# Side-chain swaps in a nanobody against YfcL

The target is the YfcL protein from Chromatiaceae: MITTAAPEHYIDAVADYFDGLIPEASDDQLFAAGYLRGHFDLAVGNLEVIAEPFDKTQLCNWVEKSLQHAITAGELDSHDQLHVKQLWQQVQAIAA

The starting binder is a 115-residue nanobody: QVQLQESGGGLVQPGGSLRLSCAASGSISSFNILGWYRQPPGKQREWVATIVYGDVTKYADSVKGRFAISRDNAKNTVYLQMNDLKPEDTAVYYCNARRFGEDSWGQGTQVTVSS

The site is mostly helical. It includes the target's F31, Y35 and L42, the small G34, G38 and G45, and the acidic D27, D28, D41, E48, E75 and D80. Residues are numbered sequentially along each chain, not by an antibody scheme.

Every structure and binding outcome here is computed, not measured. Each design is built on the current lead, the best so far, and compared with it.

## F100→L

The binder's F100, in CDR3, rests against target D41, V44 and G45. Does leucine here retain, exceed or fall short of the starting design's predicted binding?

It falls short, and the start remains the lead. No reliable bound arrangement emerges, so we can only guess that leucine covers this stretch of helix less well than the ring.

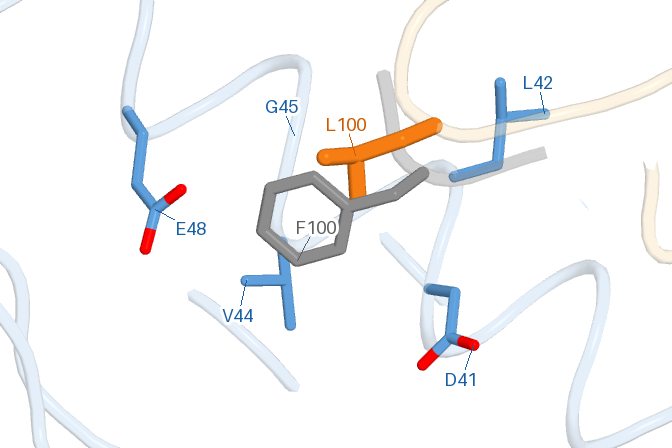
F100→L near target D41, V44 and G45, with the old side chain gray, the new one orange and target residues blue. The close-ups each come from a single predicted structure, whose polar contacts are dashed; the text goes by what most predictions agree on, which may be fewer bonds.

## R98→K and F100→K

In CDR3, R98 hydrogen-bonds to target H39 and forms a salt bridge with E75, while F100 lies on D41, V44 and G45. Does a design with two lysines outperform the lead in predicted binding?

Yes, and both swaps carry forward. K98 gives up arginine's polar contacts and packs against target L42. K100 still covers D41 and G45 and adds a salt bridge to E48. Lysine's greasy stem and charged tip plausibly suit this acid-flanked surface, though neither swap can be credited alone.

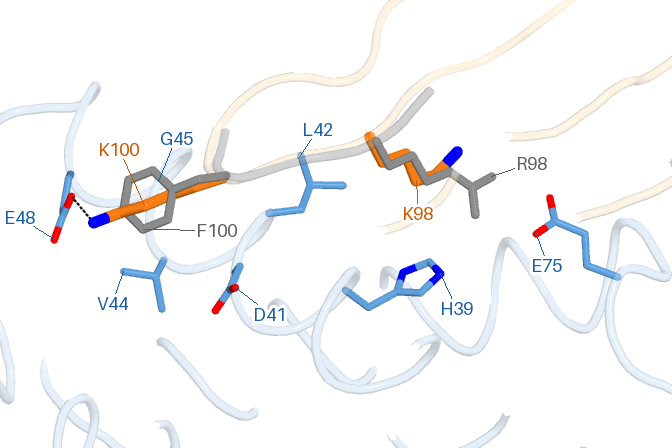
R98→K and F100→K near target H39, D41, L42, E48 and E75.

## K98→V and G101→A

The binder's K98 leans on target L42, and G101 in the same loop grazes D41, L42, G45 and N46. Is this design expected to hold the target more tightly?

Seemingly not; its grip loosens. V98 still meets L42, and A101 settles against G45. Losing either the positive charge or glycine's flexibility could be responsible.

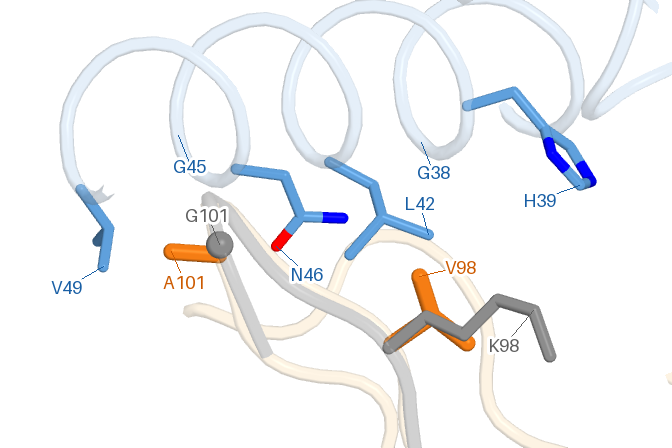
K98→V and G101→A near target L42, G45 and N46.

## G101→P

The binder's G101 only skims the target helix around G45. Is predicted binding diminished with proline here?

Yes, it is diminished, although P101 packs against target G45 and V49. The loop may need a backbone shape that glycine allows and proline restricts.

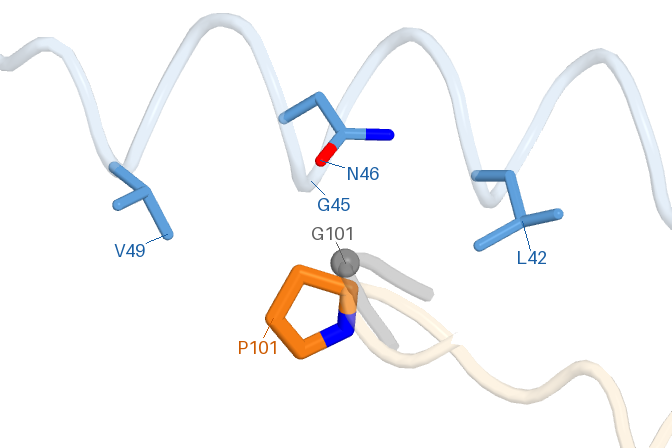
G101→P near target G45 and V49.

## V52→T and E102→N

V52, in CDR2, sits against target F31, G34 and Y35, while E102, in CDR3, brushes L42. Does this design retain, exceed or fall short of the lead's predicted binding?

It falls far short. T52 keeps valine's partners, N102 lightly touches target L42 and N46, and the binder's V56 loses target D27. A hydroxyl in an aromatic patch may be costly, but the two swaps cannot be separated.

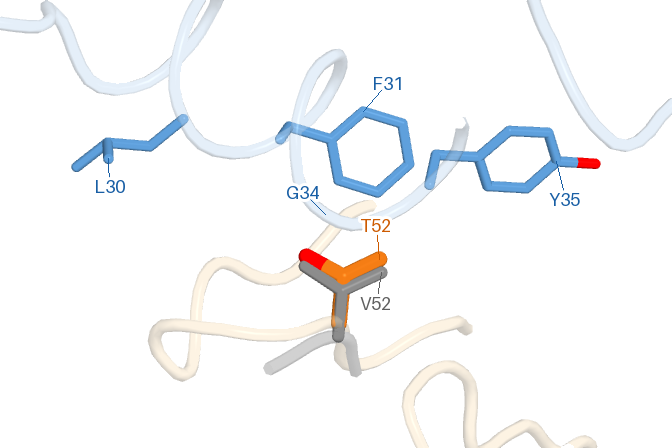
V52→T near target F31, G34 and Y35.

## N32→A and K98→R

N32, in CDR1, lies over target G38, and K98 lies against L42. Does this design outperform the lead in modelled binding?

No, it underperforms. R98 recovers the salt bridge to target E75 in place of the L42 packing, and A32 only just reaches G34 and G38. The bridge apparently does not make up for thinner packing at the two positions.

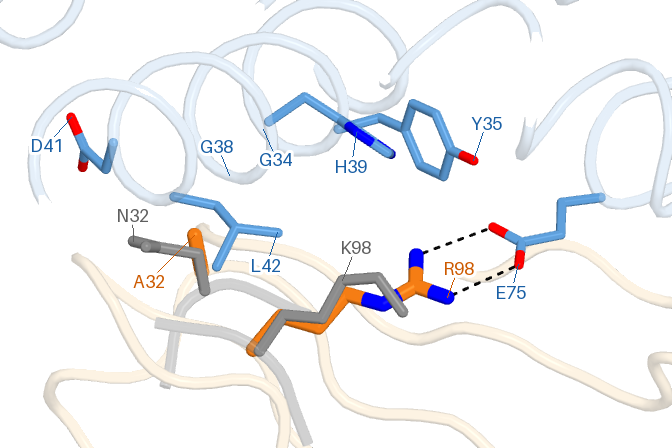
N32→A and K98→R near target G38, L42 and E75.

## I33→M

I33, in CDR1, nestles against target Y35 and G38. Does methionine give a tighter predicted hold?

Seemingly not; the grip loosens greatly, and no dependable complex is modelled. Glycine leaves the helix surface shallow here, and compact, branched isoleucine may fit it better than a longer, floppier chain.

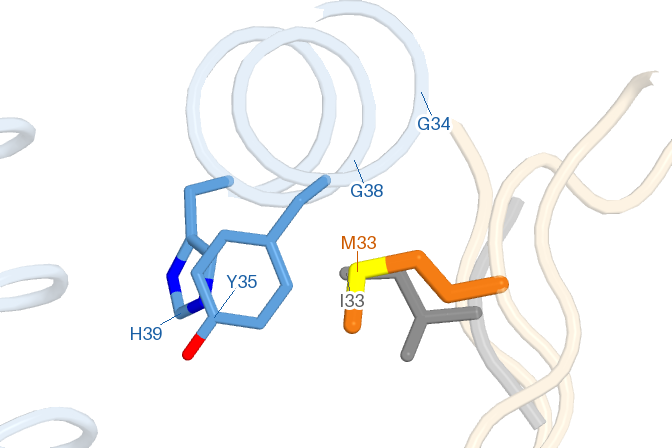
I33→M near target Y35 and G38.

## I33→M and E102→F

The binder's I33 contacts target Y35 and G38, while E102 hardly reaches L42. Is predicted binding diminished when methionine at 33 comes with phenylalanine at 102?

Yes, severely, again without a trustworthy bound structure. I33→M alone already fares very poorly, so we learn only that the added ring does not rescue it.

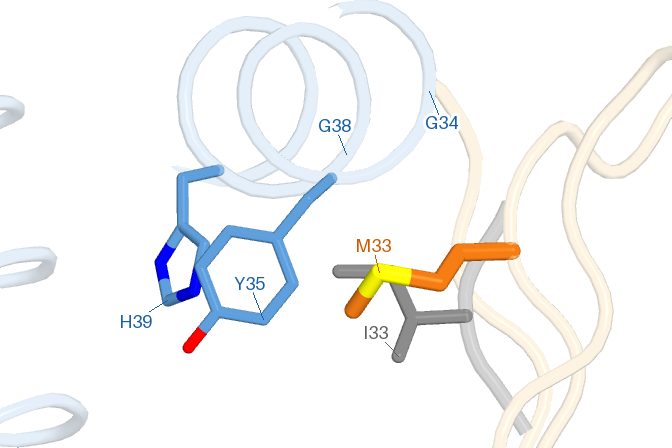
I33→M, seen with target G34, Y35, G38 and H39.

## K58→R

K58, in CDR2, forms salt bridges with target D28 and D80 and packs against F31 and D80. Does arginine retain, exceed or fall short of the lead's predicted binding?

It exceeds it, and R58 joins K98 and K100 in the lead. The partners are unchanged, and the binder's V56 even loses target D27, so the contacts do not explain the gain. Arginine's broad, flat charged group may span two aspartates and lie against a ring more comfortably.

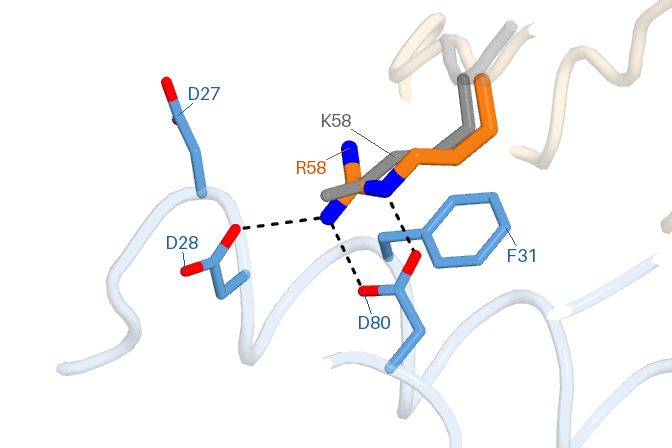
K58→R near target D28, F31 and D80.

## K98→F and G101→M

The binder's K98 rests on target L42, with G101 skimming the same helix. Do two bulky hydrophobic residues outperform them in predicted binding?

No, they underperform badly, and the binder cannot be placed with confidence. Crowding between CDR3 and the helix is plausible, as is the loss of charge or flexibility.

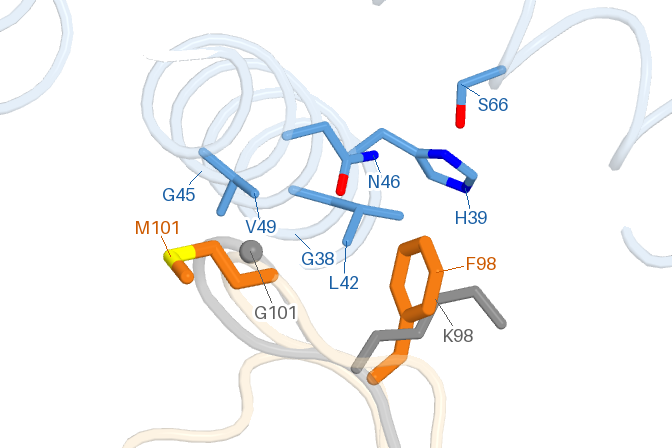
K98→F and G101→M near target L42, G45 and N46.

## R99→M

R99, in CDR3, has only a glancing contact with target L42. Is the methionine design expected to hold on more tightly?

Seemingly not; its grip stays similar, and the lead keeps R99. M99 is just as peripheral, which probably explains the tolerance. Elsewhere, the binder's F31, I33 and R58 gain target R37, H39 and D27 respectively, while its N32 and D103 lose their packing.

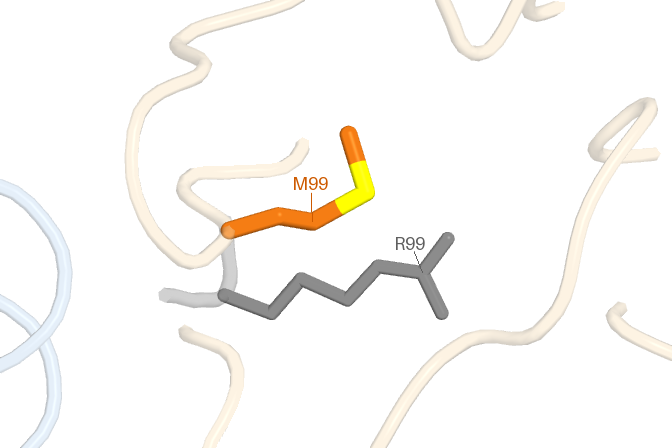
R99→M, with no target residue close enough to be drawn.

## D103→H

D103, in CDR3, packs against target L42. Is predicted binding diminished with histidine?

Yes, diminished. H103 also meets L42, so the contacts offer no explanation. Aspartate may help shape the loop.

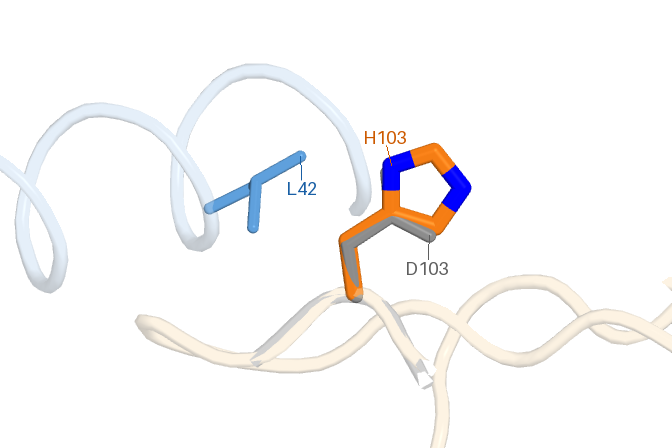
D103→H beside target L42.

## I33→D and T50→S

The binder's I33 covers target Y35 and G38, and T50, in CDR2, touches F31. Does this design retain, exceed or fall short of the lead's predicted binding?

It falls far short, with no credible bound arrangement. Aspartate would bring charge into a hydrophobic contact, and serine removes a methyl group beside the target's ring. Either could hurt.

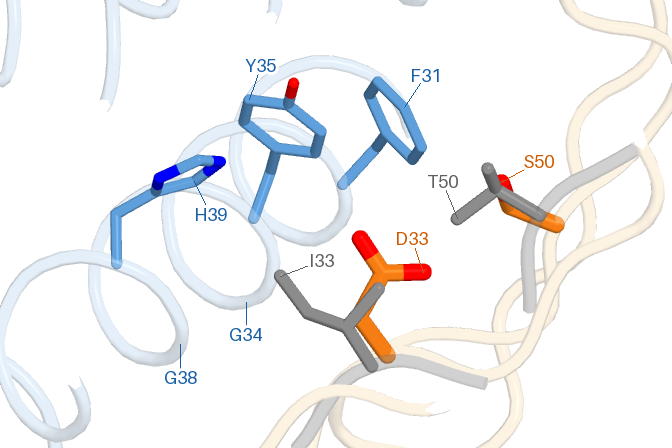
I33→D and T50→S near target F31, Y35 and G38.

## V52→S

The binder's V52 spans target F31, G34 and Y35. Does serine outperform it in modelled binding?

No, it underperforms by a wide margin. S52 reaches only F31. This lone swap suggests that the patch needs valine's nonpolar bulk, in keeping with the earlier threonine design.

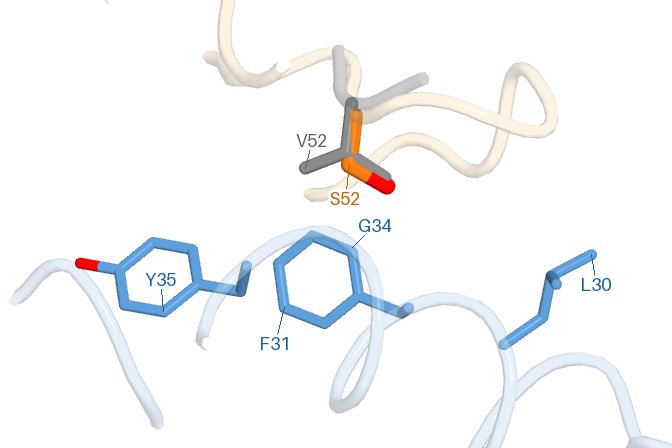
V52→S near target F31, G34 and Y35.

## R58→K and K100→E

The binder's R58 bridges target D28 and D80, and K100 pairs with E48 while lying on D41 and G45. Does this design have a tighter predicted hold?

Seemingly not; its grip loosens. K58 keeps the same partners, and the binder's V56 regains target D27. E100 keeps the packing but puts a negative charge near target E48. Repulsion is a likely cost, though undoing the favorable K58→R swap could also account for the drop.

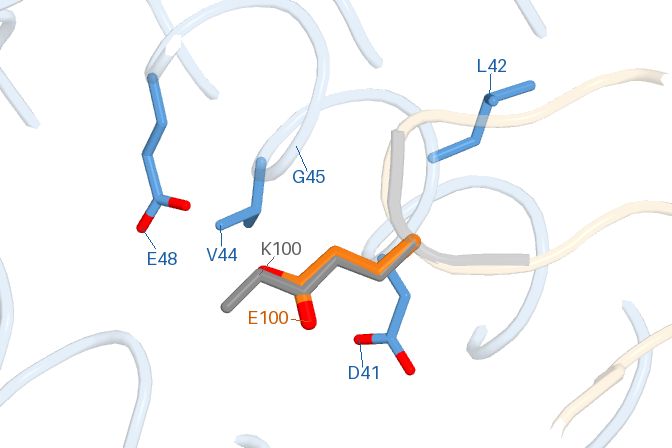
K100→E near target D41, G45 and E48.

## N32→I

The binder's N32 packs only on target G38. Is predicted binding diminished with isoleucine?

No, it is undiminished, but it is no better, and the lead keeps N32. I32 spreads over target G34, R37, G38 and D41. The binder's Y53 gains target G34 and R37, while its V52 loses Y35. The gains and the loss may simply cancel.

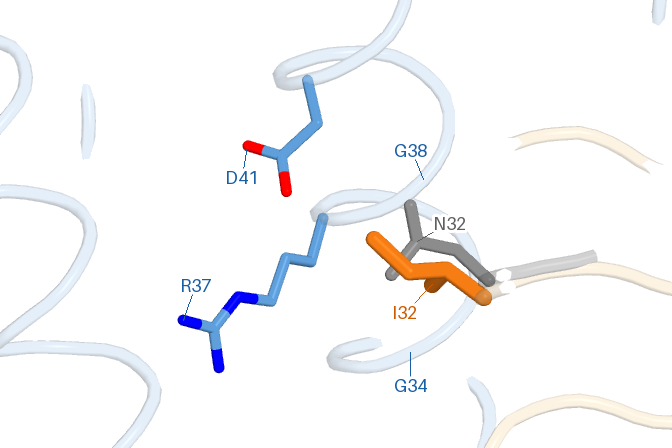
N32→I near target G34, R37, G38 and D41.

## R58→N

The binder's R58 lies against target F31 and pairs with D28 and D80. Does asparagine retain, exceed or fall short of the lead's predicted binding?

It falls far short, and the modelled placement becomes unreliable. Short, neutral asparagine cannot form the salt bridges that both lysine and arginine make, which probably removes an anchor.

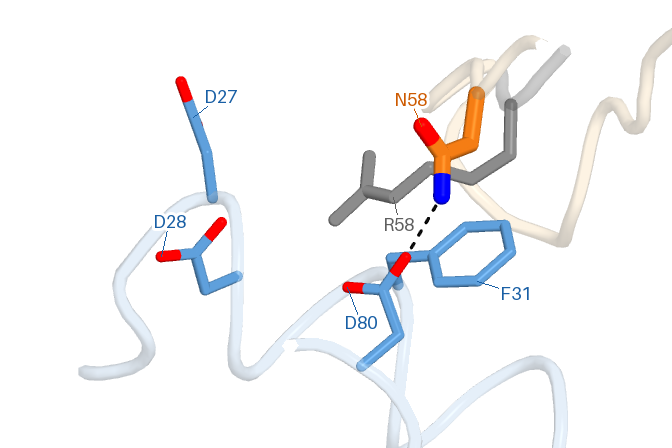
R58→N near target D28, F31 and D80.

## V52→P

The binder's V52 fills the space by target F31, G34 and Y35. Does proline outperform it in predicted binding?

No, it underperforms, although P52 keeps all three partners. The binder's N32 gains a hydrogen bond to target D41 and its Y53 gains G34 and R37, but T50 and D103 lose target F31 and L42 respectively. Proline is suitably nonpolar, yet its rigid ring may shift how the binder sits.

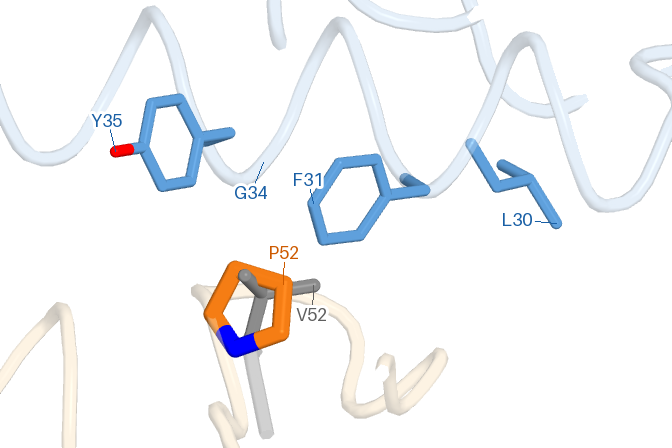
V52→P near target F31, G34 and Y35.

## What this target wants

The best design carries K58→R, R98→K and F100→K: QVQLQESGGGLVQPGGSLRLSCAASGSISSFNILGWYRQPPGKQREWVATIVYGDVTRYADSVKGRFAISRDNAKNTVYLQMNDLKPEDTAVYYCNAKRKGEDSWGQGTQVTVSS

It is predicted to bind far better than the start, with moderate confidence in the modelled interface.

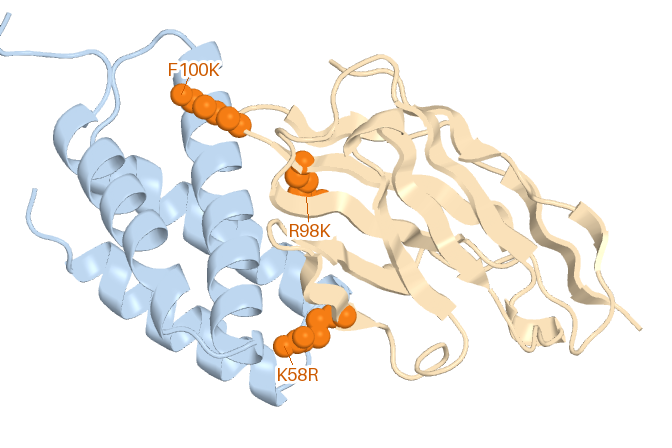
The whole final complex, with the target pale blue, the binder pale orange and the side chains that differ from the start as orange spheres.

The predictions favor long, positive side chains facing the target's acids. Arginine at binder position 58 serves D28 and D80, and lysine at 100 reaches E48. Lysine at 98, supported only in combination with other swaps, packs on target L42.

They also favor compact, branched hydrophobic residues, I33 and V52, against the target's patch of F31, G34, Y35 and G38. Glycine is preferred at binder position 101 and aspartate at 103, while 32 accepts isoleucine and 99 accepts methionine. The framework's Y37 and W47 contact the target's G74–E75 loop but are untested.

The predictions argue against polar residues or proline at 52, longer or charged residues at 33, a short neutral residue at 58, and probably bulk at 101 or an acid at 100. Extra contacts alone are a poor guide: on this surface, fit and charge appear to matter more.